# Substitutions in a minibinder against dTDP-4-dehydrorhamnose 3,5-epimerase

The target was dTDP-4-dehydrorhamnose 3,5-epimerase from Alphaproteobacteria.

Target sequence: MLEDADRAKQTITADGDIIRADLIDGLRFKDVKNVTARNGVVTELWRPEWLGPETQPAHIVYATLAGFCETNWHCHKRQNDLLFVVRGLIKIAFYDDRDASSTCGKLNVFPFSYVRPTLIAIPNGVWHALKNLDGQEAAYITMNDTAFMYEAPDDYRRPPGDASLPKPF

Starting binder sequence: SLEEKERLLKEFLEEVSPDEAFIKALIEFLIRLIRRIQAGASREDLEDWIEVLEVAINDVSVEQRENNPEFMIVYRDFKDEFDQ

The two are predicted to dock like this:
Amino acid sequence: MLEDADRAKQTITADGDIIRADLIDGLRFKDVKNVTARNGVVTELWRPEWLGPETQPAHIVYATLAGFCETNWHCHKRQNDLLFVVRGLIKIAFYDDRDASSTCGKLNVFPFSYVRPTLIAIPNGVWHALKNLDGQEAAYITMNDTAFMYEAPDDYRRPPGDASLPKPF
Amino acid sequence: SLEEKERLLKEFLEEVSPDEAFIKALIEFLIRLIRRIQAGASREDLEDWIEVLEVAINDVSVEQRENNPEFMIVYRDFKDEFDQ
């Protein structure tokens, strides 16, 4: 009476990574192992062979997010981003607004934390928004492949309630 | 009780070896999760916490489990209760 369709779905890979299905085209993740050292943990954030050669860091930012706070939606027209949660638990929403994309209109939402570090590659044209799921300040690092232009930054924002975009959280 | 689990975890945190920074981080994470439950966080939010925690616990080596048996017992008991 048991059939293959009744078999429980796997929630992690054989390597212990979270299964992330139905991804926005070009959105990629690399689950990184922490290296335990004396009195701490060492975590590699990026290597050039991870997640393809097209995203090479040229600008790196450390940012914090106050307890329970949400960011605006953020998007870049030309800039590709790498993002890494380094403290706390942050839920991140991704929305594909690229007219030519096979996944245009798709929303992905996943949690990320320092206890399971993950390098996130976000292609240009994909909106992202962050929510801190805890009262403790969270922190993340962004790395992008385009030098920041102070006079005309490649940074587009919309509030979470904007009717042109889905609710992120 | 969740209050008793939190108390035990705080005791473990004081006792964990400095060389076991990953275990220390997991203890701290579970303490914070318990506090979120006590504060009435939604089931949906709690499932995000659990998803991350399960993956992280899966990374604990056999040696680390053997060195921290009381933490592993509290975690399993917490998880069994959460799944109910």

All structures and outcomes described here were predicted by computation, and none was measured in an experiment.

## The faces of helices 2 and 3

Design 1 introduced E44M/E51D into binder helix 3, where E44 formed a salt bridge with target K91 and E51 lay against target I18 and P111. The pair was predicted to impair binding, so the starting sequence remained the running best. M44 found no lasting partner, while D51 hydrogen-bonded to target T11 and touched I12 and I18. Binder D59 also lost its bridges to target K33 and R116. The missing charge pairs probably outweighed the new hydrogen bond.

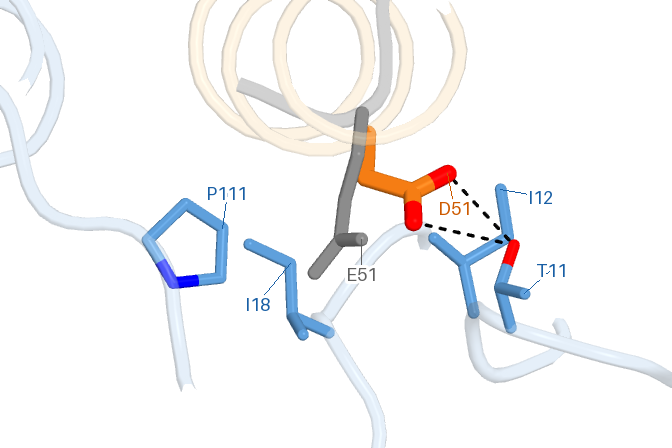
E51D is shown with the old side chain in gray, the new one in orange, and target T11, I12, I18 and P111 in blue. Each close-up shows one of several predicted models, with close polar atoms joined by dashes; the description keeps to bonds found in a majority of the models.

Design 2 carried A25Q/V55G. In helix 2, A25 had only grazed target Y114 and V115; in helix 3, V55 had rested on target I18 and R116. Predicted affinity increased greatly, and this became the running best. Q25 reached target V41 and Y114. G55 made little contact, but target R116 gained a salt bridge from binder E51 and packing from binder V52. Glutamine may have filled a gap while glycine made room for R116, although their contributions could not be separated.

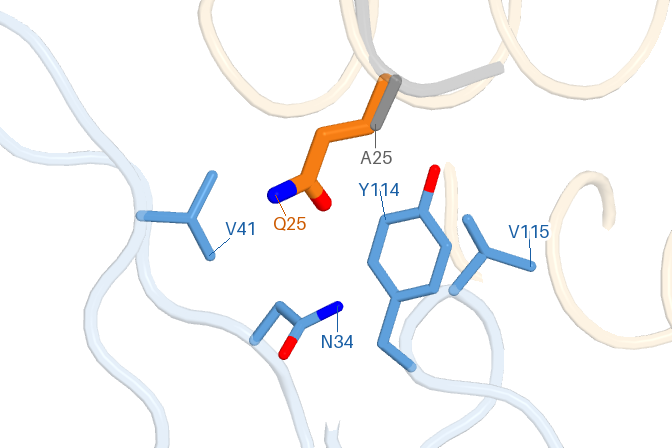
A25Q is shown beside target N34, V41, Y114 and V115.

Design 3, A41R/M72F, changed a loop residue and a helix 5 residue, neither in sustained contact with the target. It underperformed markedly in silico and was discarded. R41 merely brushed target F68, and F72 stayed off the interface. Binder R32 and R36 gained polar contacts, while E51 lost its bridge to target R116. These shifts did not readily explain so large a loss.

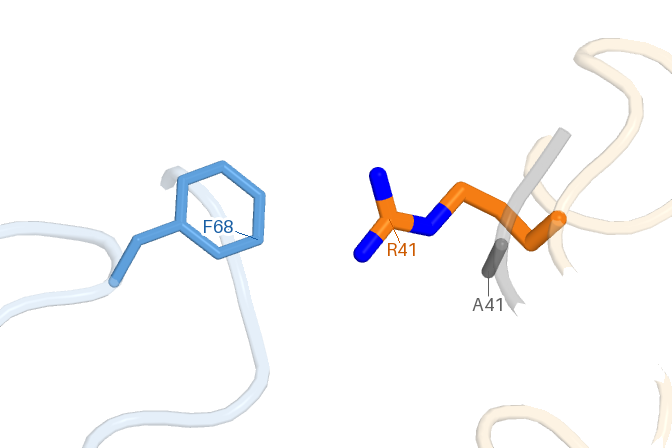
A41R is shown with target F68.

Design 4 combined A21G/A56G, removing methyl groups that had touched target G40 and V115, respectively. Predicted affinity was essentially unchanged, and design 2 remained the running best. Both glycines made only glancing contacts, while binder F29 and V52 met target S113 and binder R36 met target D134. The packing gained may have balanced the packing lost.

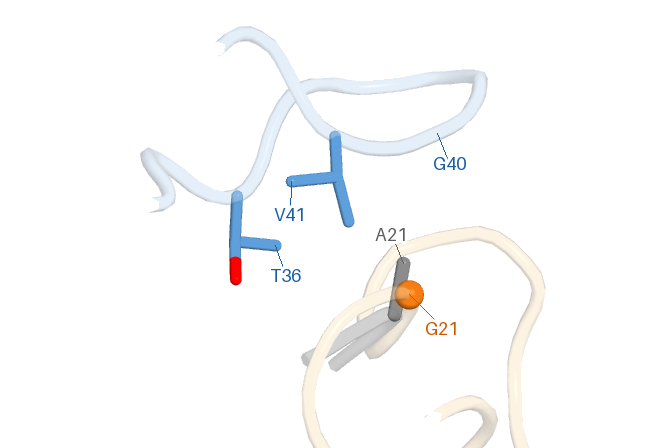
A21G is shown near target T36, G40 and V41.

## Around target L89, V115 and D134

Design 5 introduced Q25F/R36Q/E44R. Q25 had lain against target V41 and Y114, R36 had touched target F68, and E44 had paired with target K91. The result was a predicted loss, and the substitutions were dropped. F25 kept the same partners and Q36 hydrogen-bonded to target D134, but R44 placed a positive charge beside target K91. Repulsion in place of attraction was a plausible cause, along with lost binder contacts to target K33 and R116.

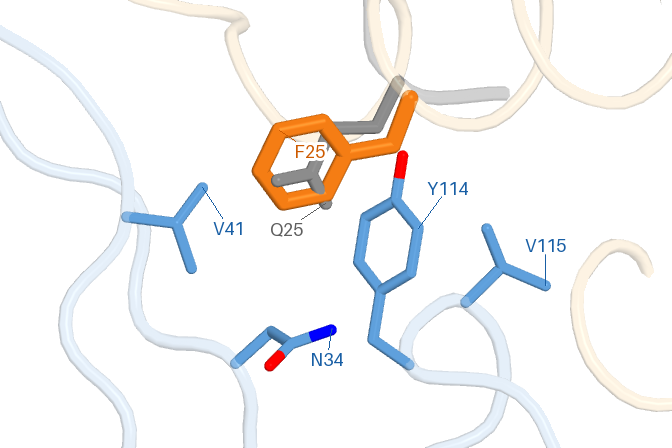
Q25F is shown with target N34, V41, Y114 and V115.

Design 6 carried D19I/W49Y/N58F. Loop residue D19 had lightly touched target T36 and R38, W49 had covered target L89 and D134, and N58 had just reached target I12. Predicted affinity decreased sharply, leaving the running best in place. I19 had no steady partner, Y49 kept both neighbors and added a hydrogen bond to target D134, and F58 settled against target I12 and G16. Binder E51 and V52, however, let go of target R116. The added contacts apparently could not offset that change or the removal of the larger tryptophan ring.

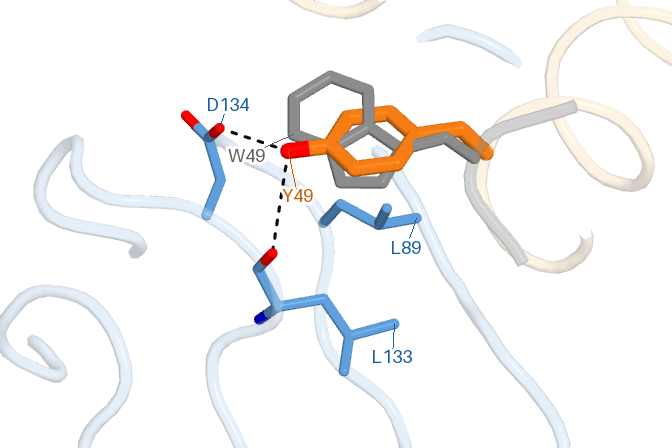
W49Y is shown beside target L89, L133 and D134.

Design 7 made three substitutions along helix 2, A21G/F29Y/R36M, at residues that had contacted target G40, V115 and F68, respectively. It was predicted to impair binding severely and was not retained. The binder could not be placed reliably, so its new contacts were unknown. Because A21G had been tolerated in design 4, suspicion fell on the hydroxyl added near nonpolar target V115 or on the loss of polarity at binder position 36.

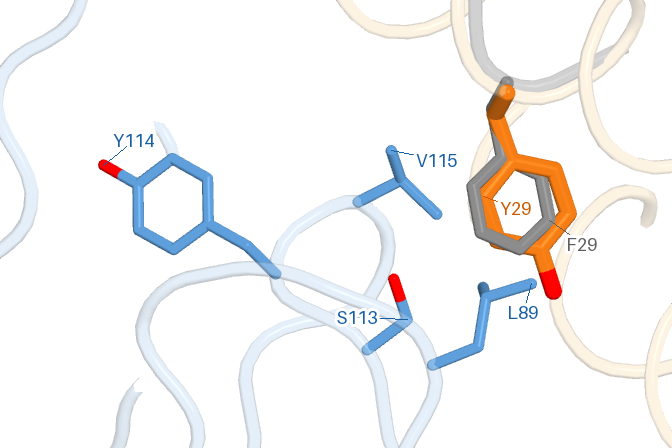
F29Y is shown with target L89, S113, Y114 and V115.

Design 8, D19E/W49F, lengthened the aspartate that skimmed target T36 and R38 and shrank the ring lying on target L89 and D134. A large predicted loss ruled it out. E19 formed a salt bridge with target R38, and binder R36 formed one with target D134, but F49 retained only target L89. Together with design 6, this suggested that the site suited the broad indole of tryptophan. Both designs also altered D19, however, so neither isolated position 49.

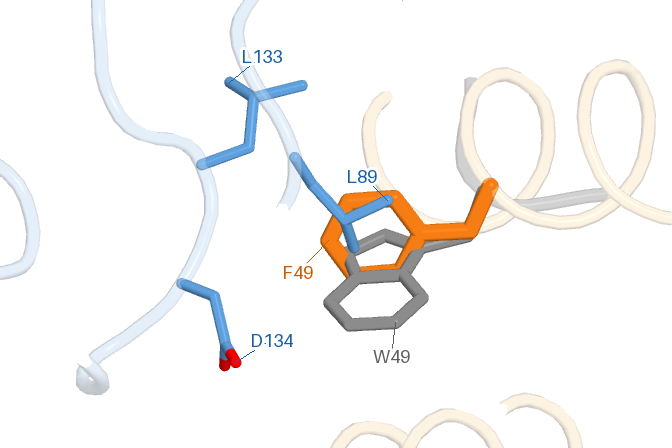
W49F is shown against target L89, L133 and D134.

## The edge near target K33

Design 9 introduced Q38L/D59Q. Q38 had no persistent target contact, whereas D59 formed a salt bridge with target K33. The design performed about as well in silico as the running best and did not replace it. L38 stayed clear of the target, and Q59 only brushed target V32, K33 and R116. The bridge therefore seemed dispensable, as charge pairs that compete with water often are.

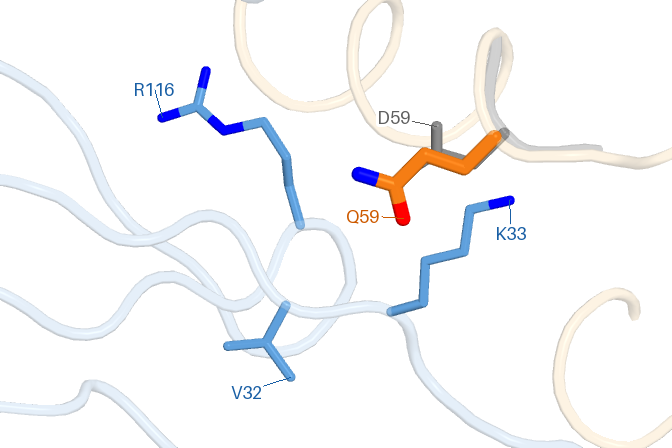
D59Q is shown near target V32, K33 and R116.

## Helix 2 between target N34 and D134

Design 10 carried F22A/R32F. F22 had packed against target N34 and V115, while R32 had paired with target D134 and leaned on Q136. Predicted affinity decreased steeply, and neither substitution was kept. No dependable bound arrangement emerged. Removing a large ring and a complementary charge may have loosened two parts of helix 2 at once.

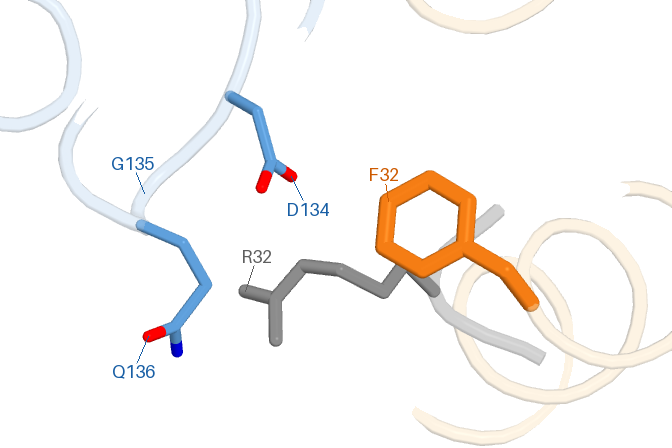
R32F is shown beside target D134, G135 and Q136.

Design 11, F29K/E44D, replaced the ring on target V115 and shortened the acid paired with target K91. It greatly underperformed the running best in silico and was set aside. The binder's position was again too uncertain for contacts to be assigned. Burying lysine against a valine would probably be costly, and aspartate may have been too short to reach target K91.

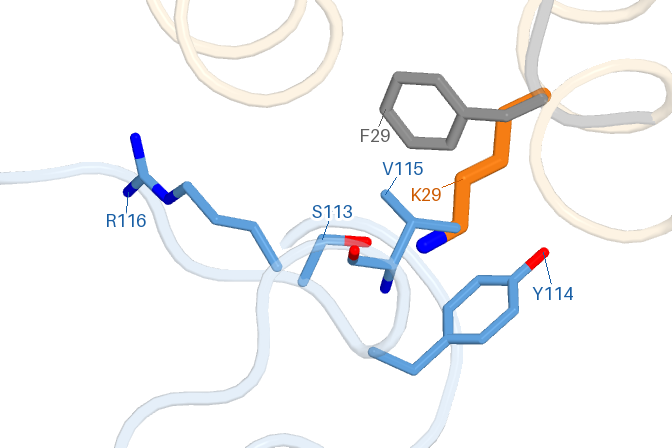
F29K is shown with target S113, Y114, V115 and R116, with the variant superimposed on the earlier design's pose.

Design 12 combined F22I/F29L/E44K. Both phenylalanines had touched target V115, F22 had also met target N34, and E44 had bridged to target K91. The predicted loss was large, so design 2 still stood. I22 kept only target N34, L29 stayed on target V115, and K44 had no stable partner. Binder Q25 lost target V41, and binder E51 and V52 lost target R116. Thinner packing and the reversed charge probably both contributed.

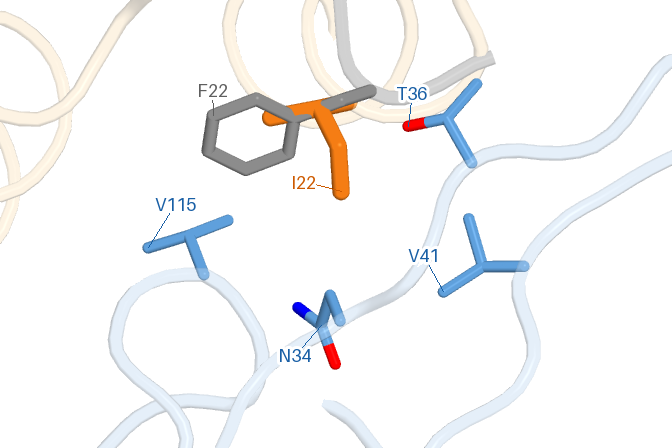
F22I is shown with target N34, T36, V41 and V115.

Design 13 introduced F22Q/R36N/I57L. F22 had rested on target N34 and V115, R36 had rested on target F68, and I57 had made no regular target contact. The combination was predicted to improve binding and became the running best. Q22 stayed against target N34 and hydrogen-bonded to its backbone. N36 hydrogen-bonded to target D134 and the backbone of G135, while L57 remained outside the interface.

Well-placed amides seemed to suit these target loops, even though salt bridges to target K33 and R116 were lost. Neither alanine nor isoleucine at binder position 22 could have offered such a side-chain bond. No single substitution could be credited, and Q36 had also bonded to target D134 in design 5 without an overall predicted gain.

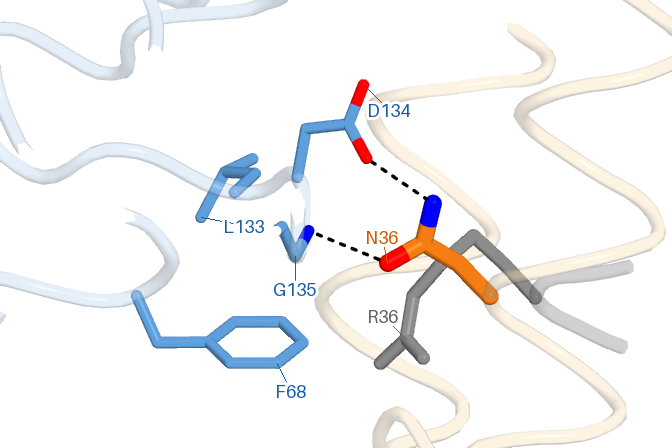
R36N is shown among target F68, L133, D134 and G135.

Design 14 applied A21G/A56G to the new running best, in which the alanines still touched target G40 and V115. Predicted affinity increased, and both glycines were carried forward. They made little contact themselves, but binder D19 packed against target R38 and formed a backbone-to-backbone hydrogen bond with it, and binder Q22 reached target V41. Binder L26 eased off target V115, and N36 lost its bond to target G135. The smaller residues may have let the region around binder Q22 settle closer. Since the same pair had been neutral in design 4, its value appeared to depend on the surrounding sequence.

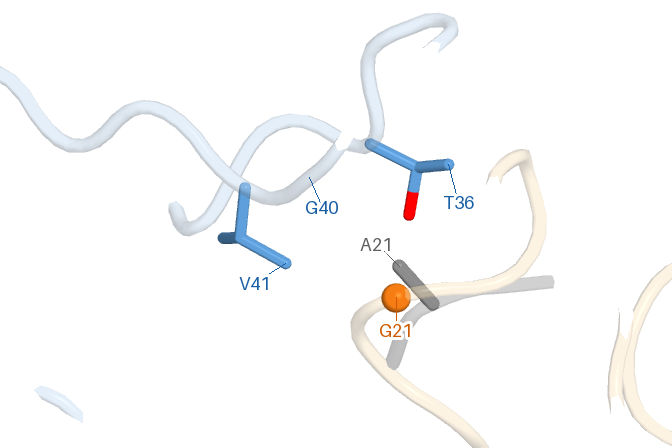
A21G is shown alongside target T36, G40 and V41.

## Helix 3 against target K91 and R116

Design 15 carried L26S/D48S/E51N. L26 had only grazed target V115, while D48 had bridged to target K91 and touched P111 and L133. E51, as modelled in the running best, again lay on target P111 and paired with R116. The design underperformed in silico and was not adopted. S26 had no lasting contact, S48 kept only target P111, and N51 skimmed target T11, I12 and R116. Binder D45 took up a bridge to target K91, but this probably did not compensate for removing two acids that faced basic residues.

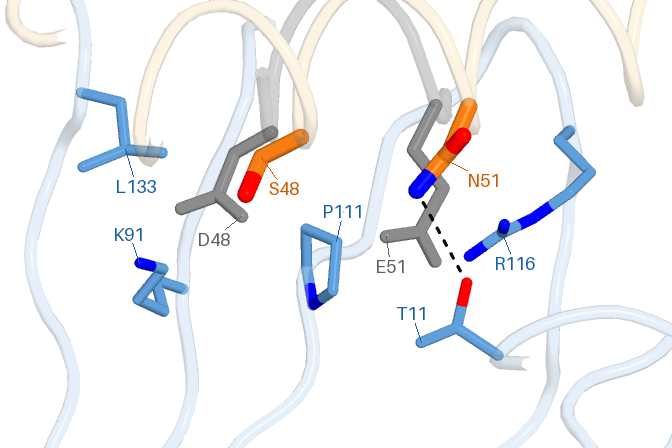
D48S and E51N are shown with target T11, K91, P111, R116 and L133.

## The interface as a whole

Design 14 was the overall best, with a large predicted gain over the start and a confidently modelled interface. It carried A21G/F22Q/A25Q/R36N/V55G/A56G/I57L.

Final binder sequence: SLEEKERLLKEFLEEVSPDEGQIKQLIEFLIRLIRNIQAGASREDLEDWIEVLEGGLNDVSVEQRENNPEFMIVYRDFKDEFDQ

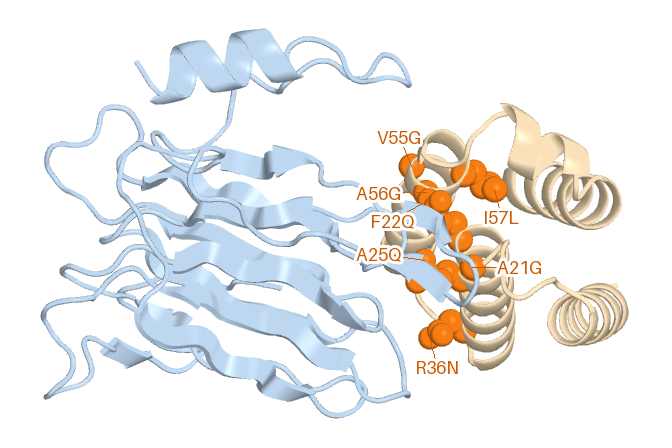
The final complex is shown with the target in pale blue, the binder in pale orange, and side chains that differ from the start as orange spheres.

The predictions favored a nonpolar center, with binder F29, W49 and V52 covering the patch formed by target L89, P111 and V115. Beside it, they favored complementary charges: binder E44 and D48 for target K91, E51 for target R116, and R32 for target D134. Amides suited binder positions 22, 25 and 36, which met target N34, V41, Y114 and D134. Glycine at binder positions 21, 55 and 56 was favored in combination with other changes, perhaps by making room for neighboring contacts.

The predictions argued against replacing binder F29, shrinking W49, or shortening, neutralizing or reversing E44, although each of these was tested only alongside other substitutions. They favored adding polar contacts around the edge while the aromatic center and the acids facing target K91 stayed intact.